Designing a nanobody against a SAM domain-containing protein

The target is a SAM domain-containing protein from Strongyloididae: MSRPYKINFHRPMCFWNANEVEAWLKIKKPKLALRYSGIFINNYVTGRVLVDLTEADLAEIGVNNHEERQELLVEIKKGRLTSDLDEMMKLKDI

The starting nanobody, numbered sequentially like the target, is: QVQLQESGGGLVQAGGSLRLSCAASGGTINDYSMAWFRQAPGKAREFAAGILRGGTGTDYEDSVKGRFTISRDNAKNTMYLQMNSLKPEDTAVYYCAAQPVGLRRYLGKLELYEYWGKGTQVTVSS

Computed backbone of the complex, before any changes:
Amino acid sequence: MSRPYKINFHRPMCFWNANEVEAWLKIKKPKLALRYSGIFINNYVTGRVLVDLTEADLAEIGVNNHEERQELLVEIKKGRLTSDLDEMMKLKDI
Amino acid sequence: QVQLQESGGGLVQAGGSLRLSCAASGGTINDYSMAWFRQAPGKAREFAAGILRGGTGTDYEDSVKGRFTISRDNAKNTMYLQMNSLKPEDTAVYYCAAQPVGLRRYLGKLELYEYWGKGTQVTVSS
Repeated sequence: MSRPYKINFHRPMCFWNANEVEAWLKIKKPKLALRYSGIFINNYVTGRVLVDLTEADLAEIGVNNHEERQELLVEIKKGRLTSDLDEMMKLKDI
Repeated sequence: QVQLQESGGGLVQAGGSLRLSCAASGGTINDYSMAWFRQAPGKAREFAAGILRGGTGTDYEDSVKGRFTISRDNAKNTMYLQMNSLKPEDTAVYYCAAQPVGLRRYLGKLELYEYWGKGTQVTVSS
């Protein structure tokens, strides 16, 4: 029985590999993942790249719809905030 | 493993031209963005020109814009750098390099390049 990898929200988003980014997109925005996960993989969008993506970058790799680019950028921003809060909570528990 | 080999370096007078080639083996360049970096004596290795894996996006260091043209031929598994109007300050070892990231903003990010050639010397005399 095959299971998808669970995203490790305790590791900062910027350290994710390309497969973890793909898994995250499939979980957060499955319809966008059906359309765009291939171009994320093909352009080697790792967590390091993902956290710095701009709307121009998304258009460059083939996300040609403005509303879909904005939807992706919102999810990226949310993921960055979640990662930052998790890191702050870890430091607080030390 | 992609292996990269530069050729076409040499000695040329100021104002002259050279064409560098970067032939790949052990794998295809189709899925890689490619670049030329250069290192003058006593200086850090610096970005000169880059080209996206799709071949349509390029970027150039300001001092070479308009004089250098990067191109690729995926069928020949080779990248090129046409260098015109050469100046003594273009003297350096030129390295070809490959990385998987398909975004123009990352063409100059030296730390993202996974494969490197051994370099070819370009010397421009006055």

All structures and outcomes here come from computational prediction, not measurement, and real binding may differ.

In the binder's CDR3 loop, L103 rests against the target's D57, E60 and I61, while the backbone of R104 hydrogen-bonds to E60. Does L103W+R104Q strengthen predicted binding? No, it gets far weaker, and the mutant cannot be placed reliably on the target. Tryptophan may be too bulky, and glutamine removes a positive charge near acidic residues, but their effects cannot be separated.

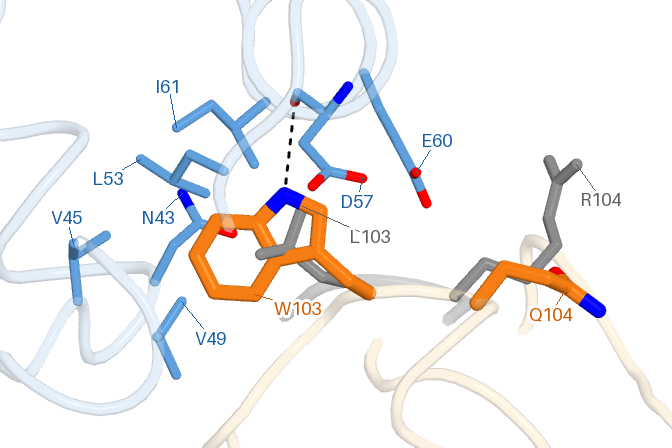
L103W+R104Q near the target's D57, E60 and I61, with old side chains in gray, new ones in orange and target residues in blue. Throughout, dashed lines are the polar contacts of just the one model drawn; a bond that most other predictions lack is treated as absent in the text.

The binder's G102 forms a backbone-to-backbone hydrogen bond with the target's N43. Should we expect G102D to leave binding intact, or change it? Change it, much for the worse. The aspartate only grazes the target's N43 and E60, the hydrogen bond disappears, and the binder's L112 loses its packing against the target's R48. A negative charge so near E60 is probably unwelcome.

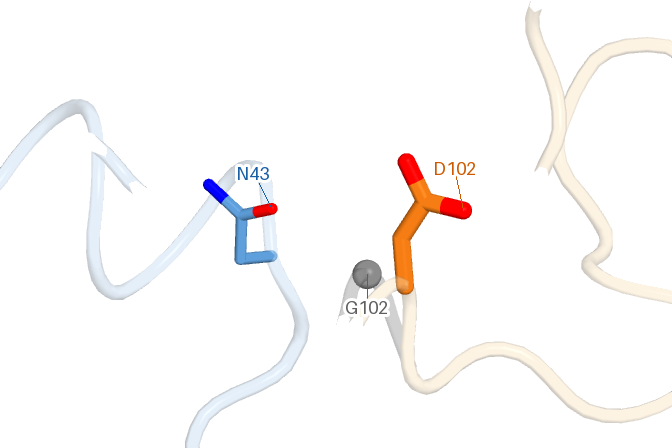
G102D beside the target's N43.

The binder's R53, in CDR2, hydrogen-bonds to the backbone of the target's N42. Its R105, in CDR3, bonds to the target's D52 backbone and forms a salt bridge with D57. Is R53Q+R105H likely to strengthen binding? No, it probably weakens it. Q53 keeps its bond, but H105 trades its old contacts for a hydrogen bond and packing with D57, and the binder's L112 slips off the target's R48. New links from the binder's R104 to E60 and Y106 to the V49 backbone do not compensate. The lost salt bridge is a plausible cause, though neither substitution is tested alone.

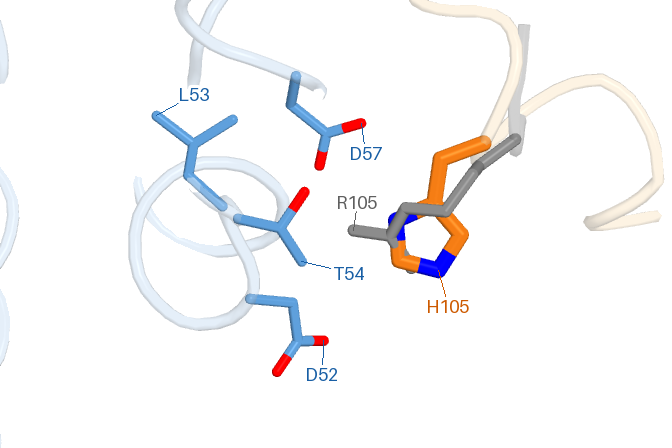
R105H near the target's D52, L53, T54 and D57.

The binder's P100, in CDR3, lies against the target's Y44, and R105 engages the target's D52 and D57. Would swapping the best design so far for P100T+R105H improve our hit? No, the prediction is a large setback. T100 still meets Y44, and H105 again bonds to D57 without a salt bridge. The binder's Y106 gains a bond to the target's V49 backbone, but its R53 lets go of N42. Both mutants carrying H105 fare badly, which casts suspicion on histidine without clearing threonine.

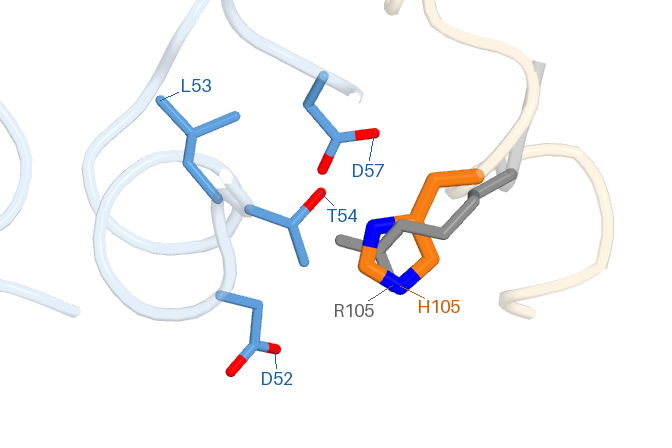
R105H, from the P100T+R105H mutant, with the target's D52 and D57.

Does P100L, replacing only that proline against the target's Y44, strengthen modelled binding? Yes, it does, and this mutant becomes the best design so far. Leucine has the same partner, so the contacts alone do not explain the gain. Its longer, greasy side chain may cover the aromatic ring better.

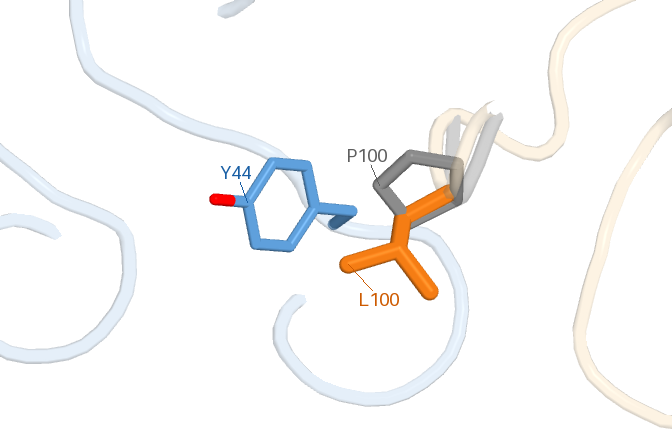
P100L beside the target's Y44.

The binder's Y106, also in CDR3, leans on the target's V49. Should we expect Y106G to preserve binding, or change it? Change it, sharply for the worse. Glycine makes no lasting contact with the target, and the binder's L103 loses its packing against E60. Removing the ring probably uncovers a hydrophobic surface and loosens the loop.

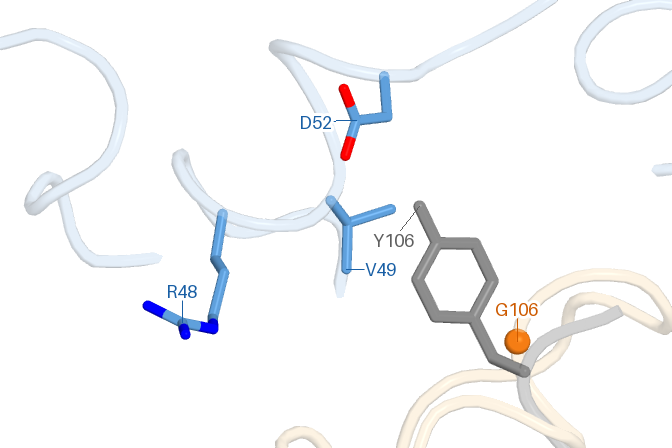
Y106G near the target's R48, V49 and D52.

Is Y106N, which puts an amide where the ring meets the target's V49, likely to strengthen binding? No, it probably weakens it greatly. Asparagine only brushes V49, and the binder's L103 again comes away from the target's E60. A short polar side chain seems unable to supply the broad nonpolar face this spot needs.

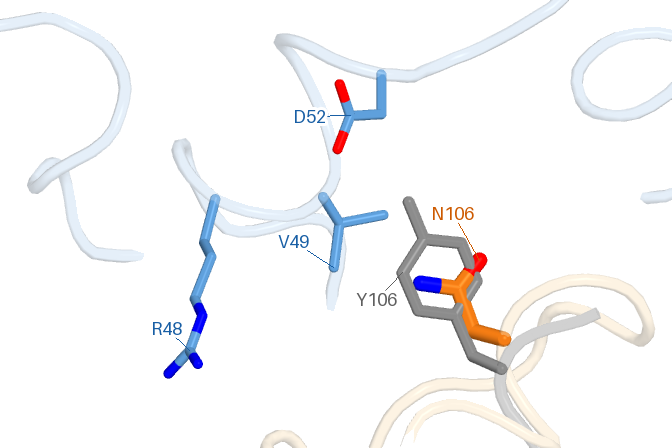
Y106N near the target's R48, V49 and D52.

The binder's R105 bonds to the target's D52 backbone and lies along D57, pairing with its charge. Would switching to R105Y improve our hit? No, it is a large predicted setback. Tyrosine hardly reaches D57, and a new bond from the binder's Y106 to the target's V49 backbone does not make up for it. This single substitution suggests that the acidic patch needs arginine's reach and positive charge.

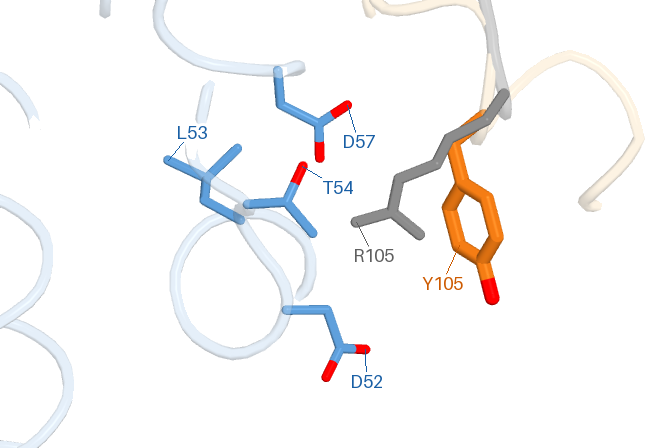
R105Y near the target's D52, L53, T54 and D57.

The binder's L103 sits against the target's D57, E60 and I61. Does L103S strengthen predicted binding? No, it gets far weaker, and no dependable bound arrangement emerges. Serine is probably too small and polar to replace leucine against I61 and the carbon stems of the acidic side chains.

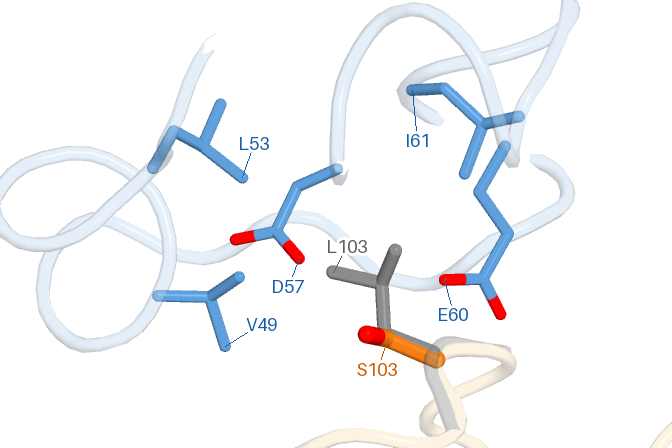
L103S laid onto the earlier design's pose, with the target's D57, E60 and I61.

The binder's G102 holds the target's N43 through its backbone, and L103 contacts D57, E60 and I61. Should we expect G102N+L103I to leave binding intact, or change it? Change it, for the better, and both substitutions are carried forward. N102 keeps the backbone bond and adds packing against N43. I103 stays on D57 and I61, though not E60, and the binder's Y106 gains a bond to the target's V49 backbone. Neither substitution can take sole credit, but since asparagine fits at 102, the similarly sized aspartate probably suffered from its charge.

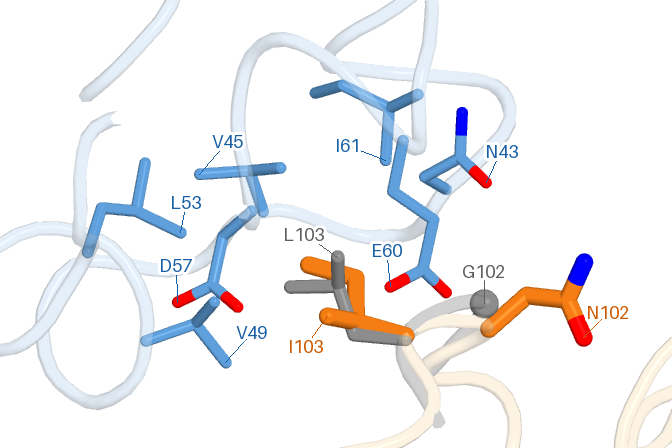
G102N+L103I with the target's N43, D57, E60 and I61.

The binder's I103 now nestles against the target's D57 and I61. Is I103Q likely to strengthen binding? No, it probably weakens it severely, and the prediction settles on no trustworthy complex. Glutamine is longer than serine yet fares badly too, suggesting that this position needs hydrophobic character as well as size.

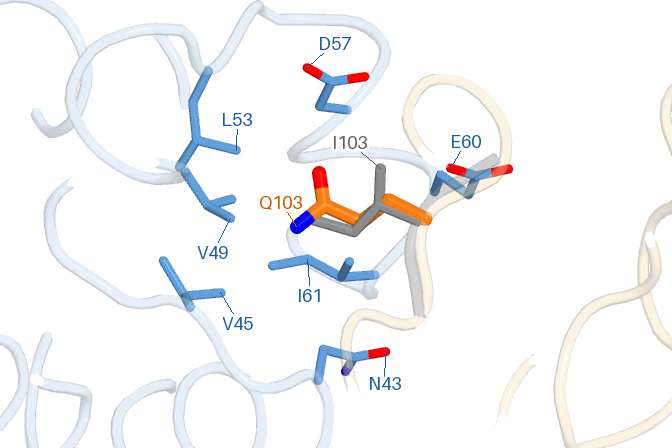
I103Q near the target's D57, E60 and I61.

The binder's Y106 both rests on the target's V49 and hydrogen-bonds to its backbone. Would trading the best design so far for Y106H improve our hit? No, it is a predicted setback. Histidine keeps the packing but loses the bond, while the binder's K109 gains a salt bridge with the target's D52. A smaller, more polar ring probably covers this surface less well.

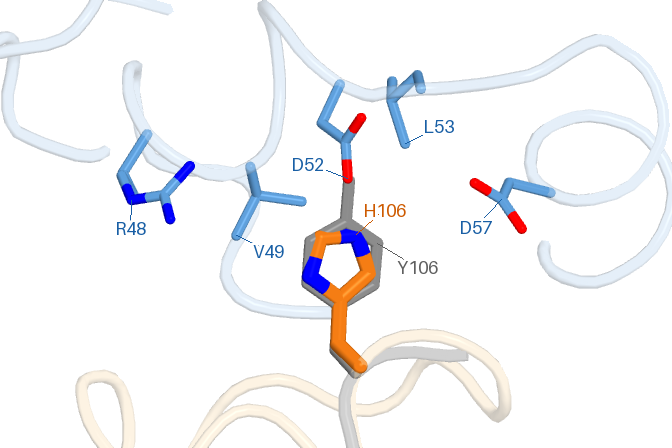
Y106H near the target's V49, D52 and L53.

The binder's E111, late in CDR3, forms a salt bridge with the target's R48. Does E111Y strengthen modelled binding? No, it stays about the same, so glutamate is retained. Tyrosine lies against R48 instead. Aromatic rings often associate well with arginine, so one favorable contact may simply replace another.

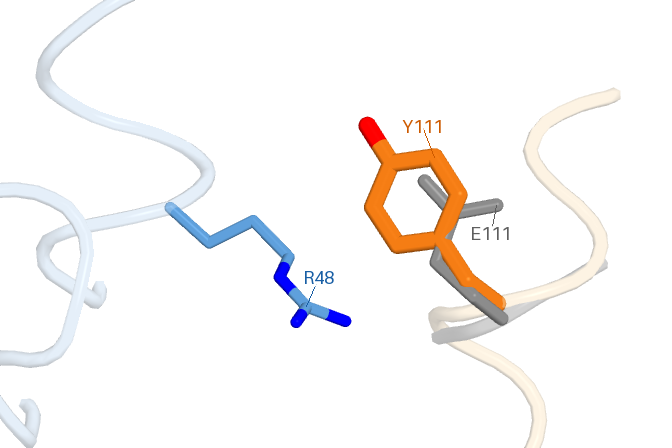
E111Y beside the target's R48.

Y106F removes just the hydroxyl from the binder's tyrosine, which rests on the target's V49 and bonds to its backbone. Should we expect that to leave binding intact, or change it? Change it, for the better, and F106 joins the best design so far. The hydrogen bond goes, but the ring now contacts the target's D52 and L53 as well as V49. Nonpolar packing appears to matter more here than the bond, so histidine's trouble was probably more than losing it.

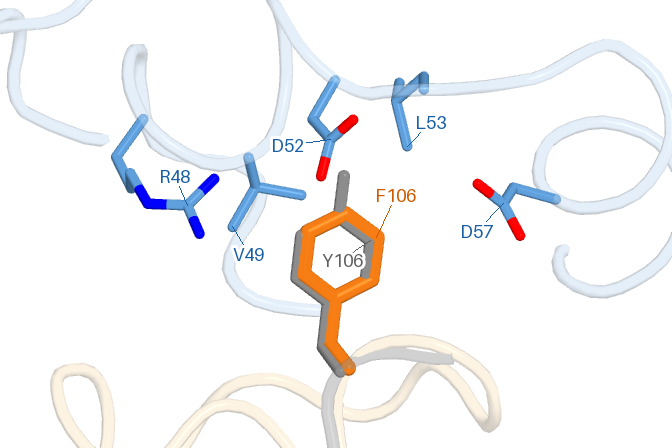
Y106F near the target's V49, D52 and L53.

Is I103E, replacing the binder's isoleucine against the target's D57 and I61, likely to strengthen binding? No, it probably weakens it drastically, leaving no credible docked structure. Glutamate would both remove hydrophobic contact and bring a negative charge toward the target's D57 and E60. Neutral polar residues also fare badly here, so repulsion is unlikely to be the whole story.

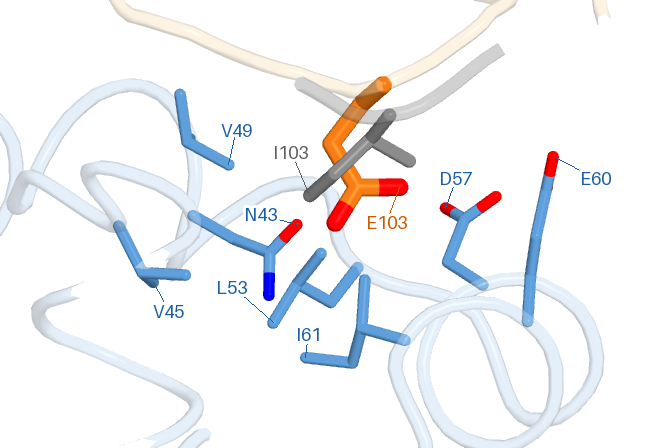
I103E near the target's D57, E60 and I61.

In CDR3, the binder's V101 sits against the target's Y44 and V49, while L112 only skims R48. Would moving to V101G+L112V improve our hit? No, the prediction is a setback. G101 makes only glancing contact with N43 and Y44, as V112 does with R48 and V49. The binder's E111 gains packing against R48, but N102 loses its backbone bond to N43 and F106 leaves L53. Losing V101, which may brace the loop, is the likelier cause, though the pairing leaves that unproven.

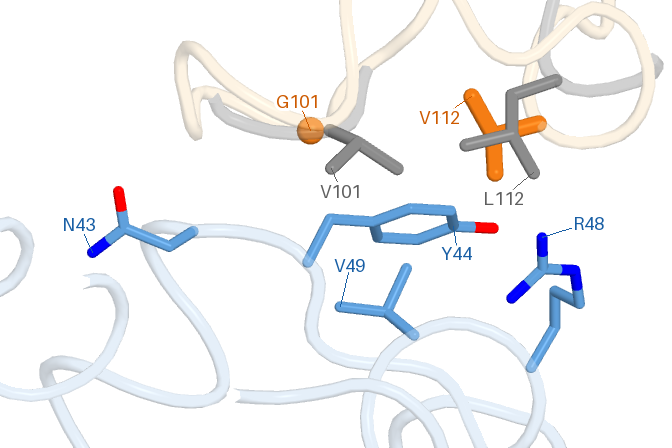
V101G+L112V with the target's N43, Y44, R48 and V49.

The binder's F106 covers the target's V49, D52 and L53, and its K109, also in CDR3, sits near the like-charged R48. Does F106R+K109E strengthen predicted binding? No, it gets weaker. R106 lies against V49 and D52, bonds to their backbones and forms a salt bridge with the target's D57, but gives up L53. E109 scarcely meets R48. The new polar links may not repay the loss of the buried ring, although either substitution could be responsible.

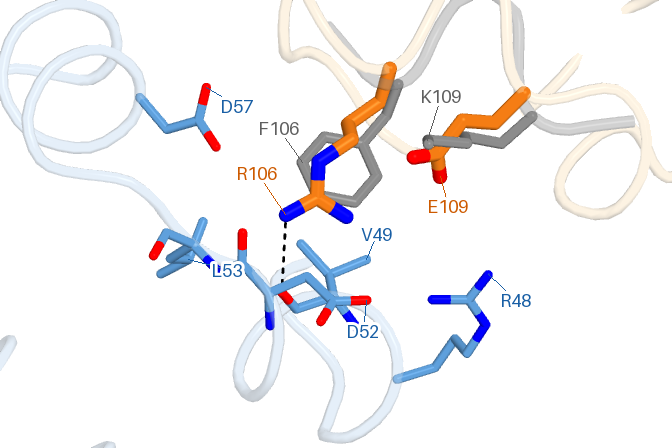
F106R+K109E with the target's R48, V49, D52, L53 and D57.

Should we expect K109Q, which removes the binder's positive charge near the target's R48, to leave binding intact, or change it? Leave it about intact, so lysine stays. Glutamine hydrogen-bonds to R48, which looks more favorable yet brings no clear predicted gain. Water may already soften the repulsion at this spot.

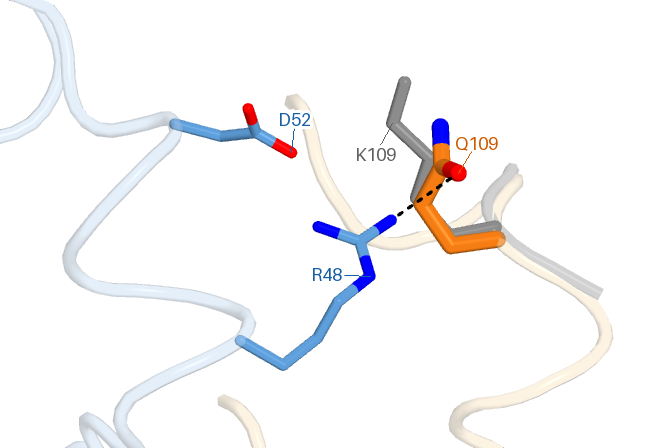
K109Q near the target's R48 and D52.

The best design overall carries P100L+G102N+L103I+Y106F and is predicted to bind far better than the starting nanobody, with a confidently modelled interface. Its sequence is: QVQLQESGGGLVQAGGSLRLSCAASGGTINDYSMAWFRQAPGKAREFAAGILRGGTGTDYEDSVKGRFTISRDNAKNTMYLQMNSLKPEDTAVYYCAAQLVNIRRFLGKLELYEYWGKGTQVTVSS

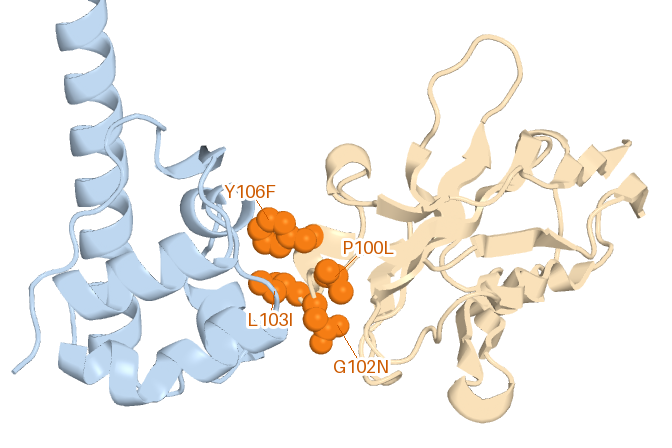
The final complex, with the target in pale blue, the binder in pale orange and side chains that differ from the start as orange spheres.

The predictions favor a binder whose CDR3 lays nonpolar side chains across the target's Y44, V49, L53 and I61 while answering the nearby acids with positive charge. That means leucine at binder position 100 against Y44, probably valine at 101 against Y44 and V49, isoleucine or leucine at 103 against D57 and I61, and phenylalanine at 106 over V49, D52 and L53. They also favor arginine at 105, which in the final model forms salt bridges with both D52 and D57.

Hydrogen bonds complete the modelled interface, from the binder's R53 to the target's N42, from the backbone of a neutral residue at 102 to N43, and from the backbone of R104 to E60. Binder positions 109 and 111, beside the target's R48, appear more tolerant. The predictions argue against negative charge at 102 or 103, polar side chains at 103, small or strongly polar ones at 106, and giving up the arginine at 105.